The target is a cupin type-2 domain-containing protein from Candidatus Firestonebacteria.

Target sequence: MYLKKFKNGILLDRKTSINLELGLVKKKKDQLTALGLHLDEEEVYIVLKGKGRLLLGKKYKNVGPGTVVYVPAGVPHQFKALSNDFEYIYAATWPEELKKKKGSRS

Starting binder: MLPAGSRLTVEEQYVADDGRALMTLVAEDGTRYEAELLDSRDHHAPAPVMVRLLEAAPGPAEVDLVSPDRSADGRRILRRVR

Structures and outcomes alike are computed rather than measured, with each effect drawn from comparing predicted complexes.

## Step 1

Problem: Is the binder's Q13L variant predicted to be better, worse or tied?

Solution: Worse, with no reliable placement on the target. Q13, in the binder's first strand, rests against target L35 and hydrogen-bonds to its backbone. Leucine's side chain cannot make that bond, which may explain the loss.

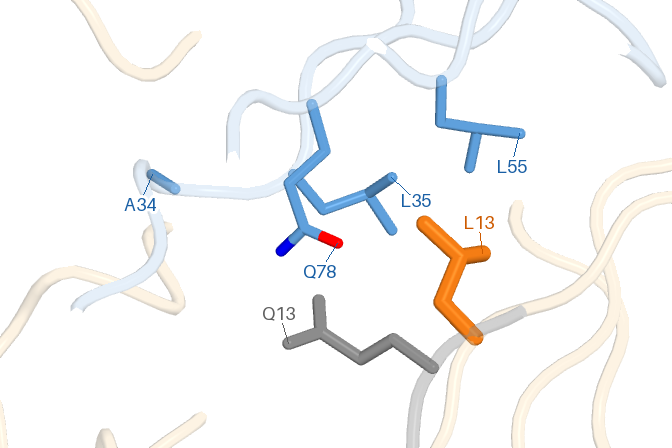
Q13L near target A34, L35 and L55, with the old side chain gray, the new one orange and target residues blue. Only one of the repeated predictions is pictured each time, with dashes for its possible hydrogen bonds; the description keeps to bonds found in a majority of the models.

## Step 2

Problem: Does Q13D+D39I+H44N give firmer predicted binding than the parent sequence, the best design so far?

Solution: No, weaker, and the placement is uncertain. Besides Q13, this replaces third-strand D39, which leans on target L39, and loop residue H44, which meets target I10, E21 and W94. No single substitution can be blamed.

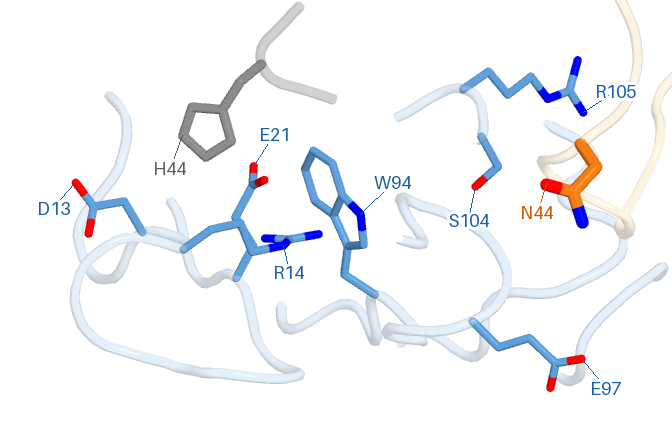
H44N, overlaid on the parent pose, near target R14, E21 and W94.

## Step 3

Problem: Does S40K improve predicted binding?

Solution: No, it is about level. In the third strand, lysine keeps the backbone pairing with target L37, loses serine's side-chain bond to it, and adds a backbone bond to target H38. Binder H43 loses its bond to target E41, so gains and losses may cancel.

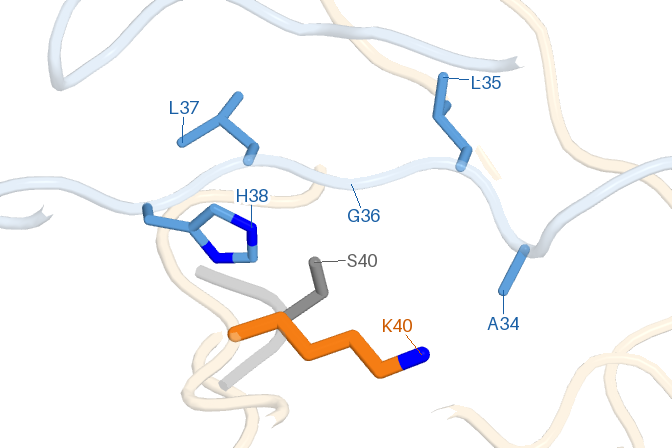
S40K near target G36, L37 and H38.

## Step 4

Problem: Would ordering D42L be expected to give a better binder?

Solution: No, a roughly equivalent one. Leucine removes a negative loop charge near target E43 but only grazes target H38. Binder H44 trades target E21 for V25, E43 and Y45, without net benefit.

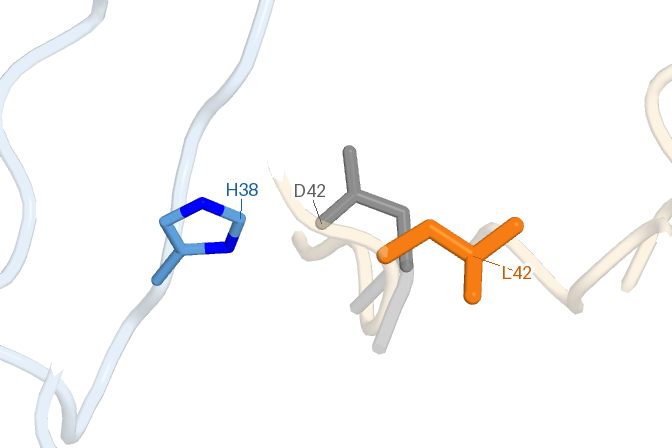
D42L near target H38.

## Step 5

Problem: How should A21K+H43R+D73N be tagged for predicted binding?

Solution: Worse, with no dependable pose. Second-strand A21 skims target L35, L37 and P76, a greasy patch that may not suit lysine. Loop residue H43 bonds to target E41 and touches A92, while D73 has no lasting contact. Their effects cannot be separated.

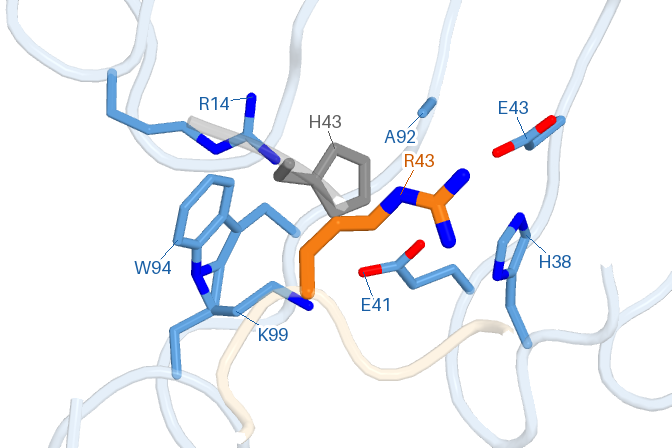
H43R, overlaid on the parent pose, near target H38, E41 and A92.

## Step 6

Problem: Is L22D modelled to hold the target more firmly than the parent sequence does?

Solution: No, less firmly, and its placement is unclear. L22 only brushes target L35, so contacts explain little. Aspartate, a poor strand former, might unsettle the binder's second strand.

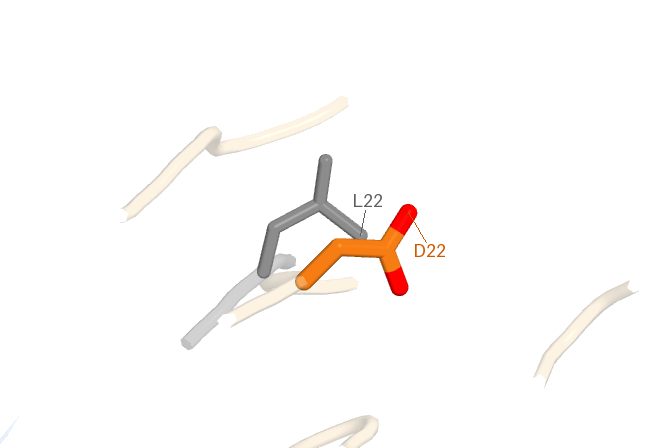
L22D, overlaid on the parent pose, with no target residue close enough to draw.

## Step 7

Problem: Does A4E represent a predicted improvement?

Solution: Yes, and it joins the parent sequence. The pose shifts and binder H44 stops resting on target E21. Neither residue at this loop position steadily touches the target, so direct contacts do not explain the gain.

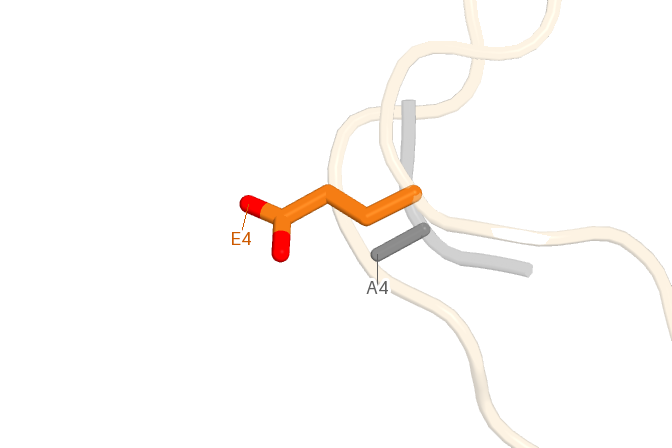
A4E, with no target residue close enough to draw.

## Step 8

Problem: Would R70G be expected to give a better binder?

Solution: Yes, a better one, so it is carried forward with A4E. Neither arginine nor glycine in this loop has a lasting target contact, and the cause remains unclear.

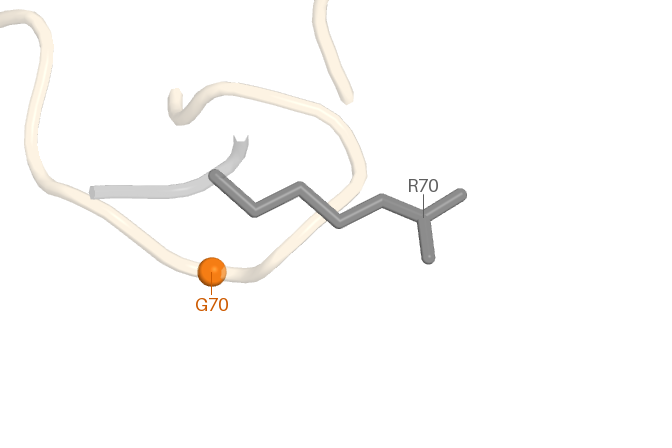
R70G, with the old binder overlaid on the new pose and no target residue close enough to draw.

## Step 9

Problem: Is H43N+A45L+A47F predicted to be better, worse or tied?

Solution: Far worse, without a trustworthy pose. In the current parent sequence, H43 bonds to target E21 and E41 and nestles against H38, Y90, A92 and W94. The backbones of A45 and A47 pair with target A34 and L32. Losing the ring or crowding this loop could each be responsible.

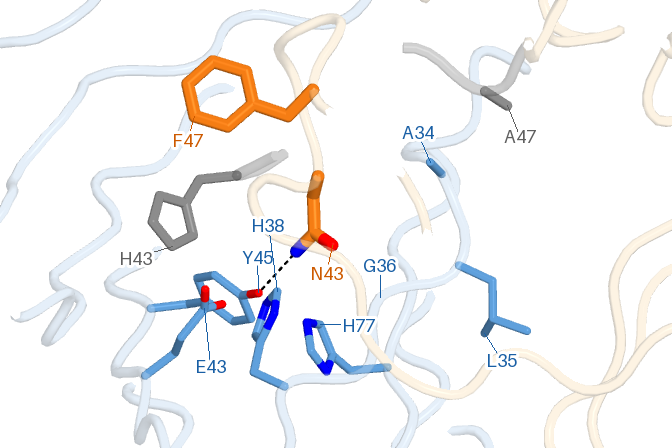
H43N+A47F near target A34, H38, E43 and Y45.

## Step 10

Problem: Does D39F+H43N+H44R tighten predicted binding?

Solution: No, it weakens it greatly, leaving the placement uncertain. D39 bonds to the backbone of target L39, which phenylalanine's side chain cannot do. Both histidines also go, including H44, which sits among target V25, Y45, Y88 and Y90 and bonds to E43 and Y88. Any of these losses could matter.

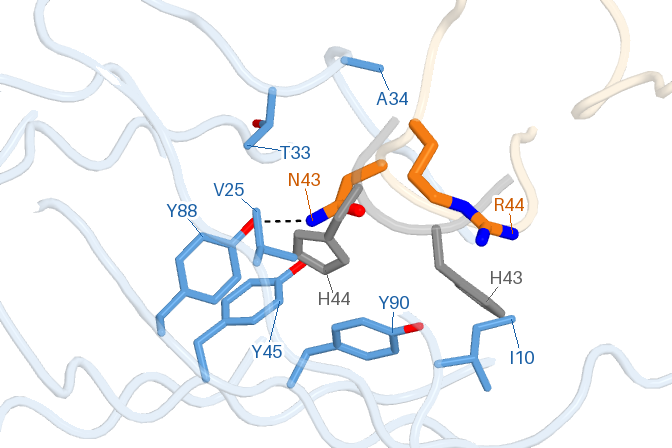
H43N+H44R near target V25, Y45, Y88 and Y90.

## Step 11

Problem: Does H44S improve predicted binding?

Solution: No, it is a large regression. Serine makes no steady contact in place of histidine's, binder H43 loses target E21, and binder A21 loses target P76. In this sequence, the smaller side chain apparently fails to seat the loop.

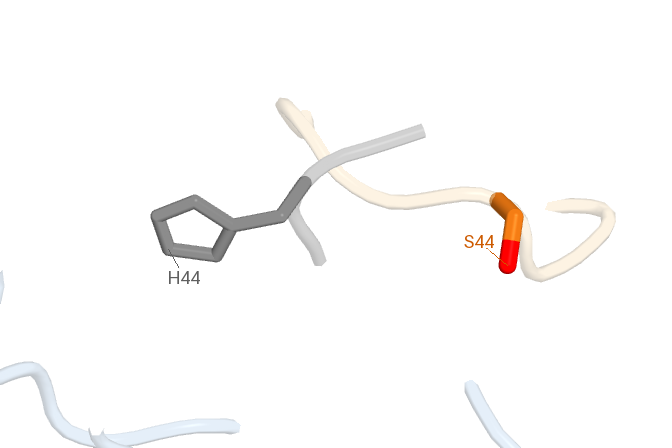
H44S, with the old binder overlaid on the new pose and no target residue close enough to draw.

## Step 12

Problem: Would ordering S40A be expected to give a better binder?

Solution: No, a far worse one, with no convincing pose. S40 bonds through its backbone to target L37 and H38, and through its hydroxyl to the L37 backbone. Alanine lacks that hydroxyl, but so does the lysine tolerated in an earlier parent sequence, so this is at most a partial explanation.

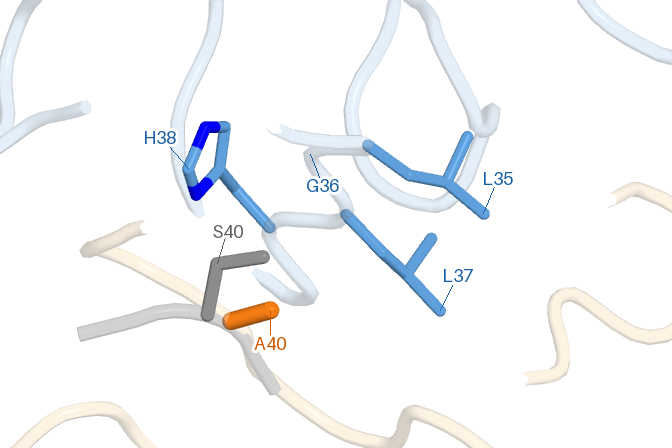
S40A near target G36, L37 and H38.

## Step 13

Problem: How should Y14H+L22W+D39E be tagged for predicted binding?

Solution: Far worse, and the placement is unreliable. Strand residues Y14 and L22 only graze target L35. The longer glutamate might misplace D39's bond to target L39, or tryptophan might strain the fold, but neither is tested alone.

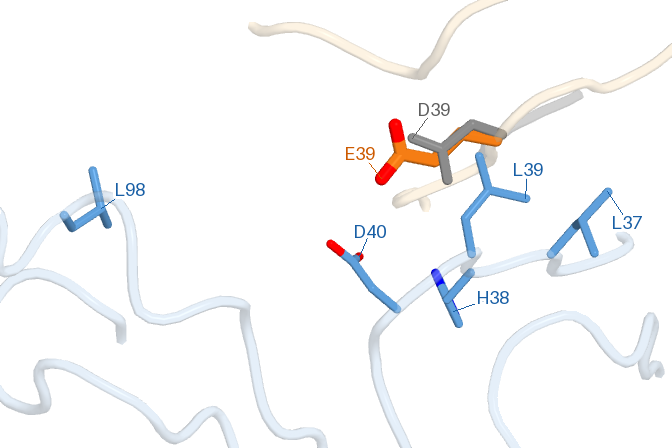
D39E near target H38, L39 and D40.

## Step 14

Problem: Is V15K+D17E+A47V modelled to bind more firmly than the parent sequence?

Solution: No, much less firmly, with no settled pose. First-strand V15 lies against target L35, K58 and P76, where lysine would bring like charges together. That is one possible cause, since D17 and A47, whose backbones bond to target K58 and L32, change too.

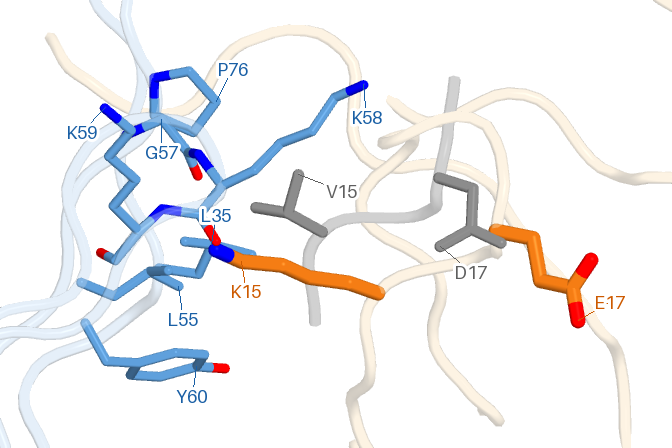
V15K+D17E, overlaid on the parent pose, near target L35, K58 and P76.

## Step 15

Problem: Does L8F+H44S+R52T represent a predicted improvement?

Solution: Yes, and all three join the parent sequence. S44 now bonds to target Y88 and rests against Y88 and Y90, although binder A21 loses target P76. Strand positions 8 and 52 have no steady target contact before or after. Since H44S alone fares far worse, one or both companions presumably help indirectly.

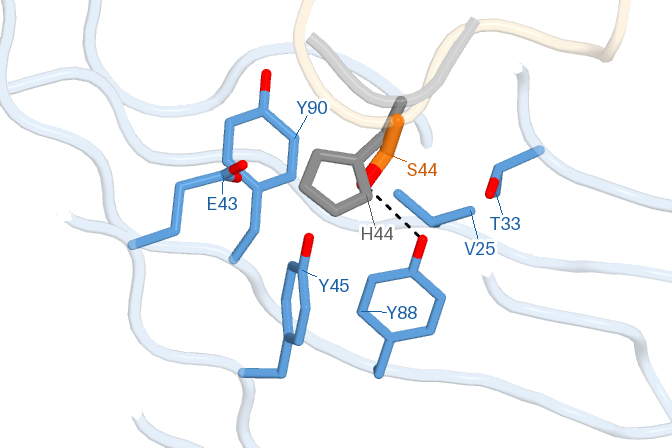
H44S near target Y45, Y88 and Y90.

## Step 16

Problem: Would A47Q be expected to give a better binder?

Solution: No, a worse one. Glutamine keeps alanine's backbone pairing and packing with target L32, so the contacts do not explain the drop.

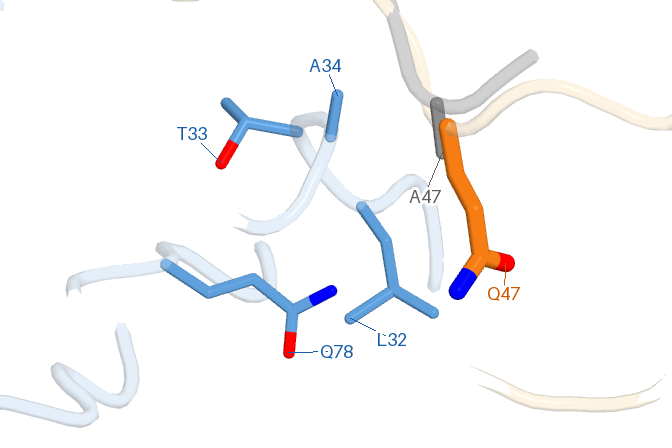
A47Q near target L32, T33 and A34.

## What the predictions favor

The best design carries A4E+L8F+H44S+R52T+R70G. It has a confidently modelled interface and is predicted to bind far better than the start.

Final binder: MLPEGSRFTVEEQYVADDGRALMTLVAEDGTRYEAELLDSRDHSAPAPVMVTLLEAAPGPAEVDLVSPDGSADGRRILRRVR

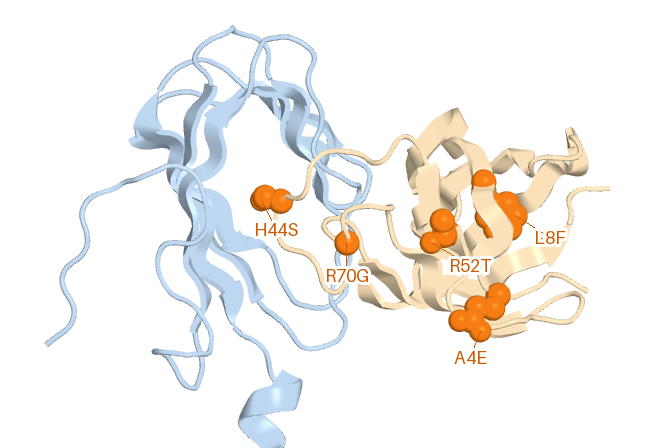
The final complex, with the target pale blue, the binder pale orange and side chains that differ from the start as orange spheres.

The predictions favor a binder that follows the target's loop from L32 to L39, with binder S40, A45 and A47 pairing backbone to backbone with target L37, A34 and L32. Keep serine at 40, alanine at 47 and a hydrogen-bonding glutamine at 13.

The modelled interface also uses nonpolar V15, A21 and L37 against target L35 to L37, D39 against target L39, and the H43 ring bonded to target E21 and E41, though none is varied alone. Position 44 faces target Y88 and Y90, and suits histidine, or serine when accompanied by L8F+R52T.

Avoid Q13L, L22D, S40A, A47Q and H44S on its own. Positions away from the target deserve attention too, since every predicted gain includes a substitution there.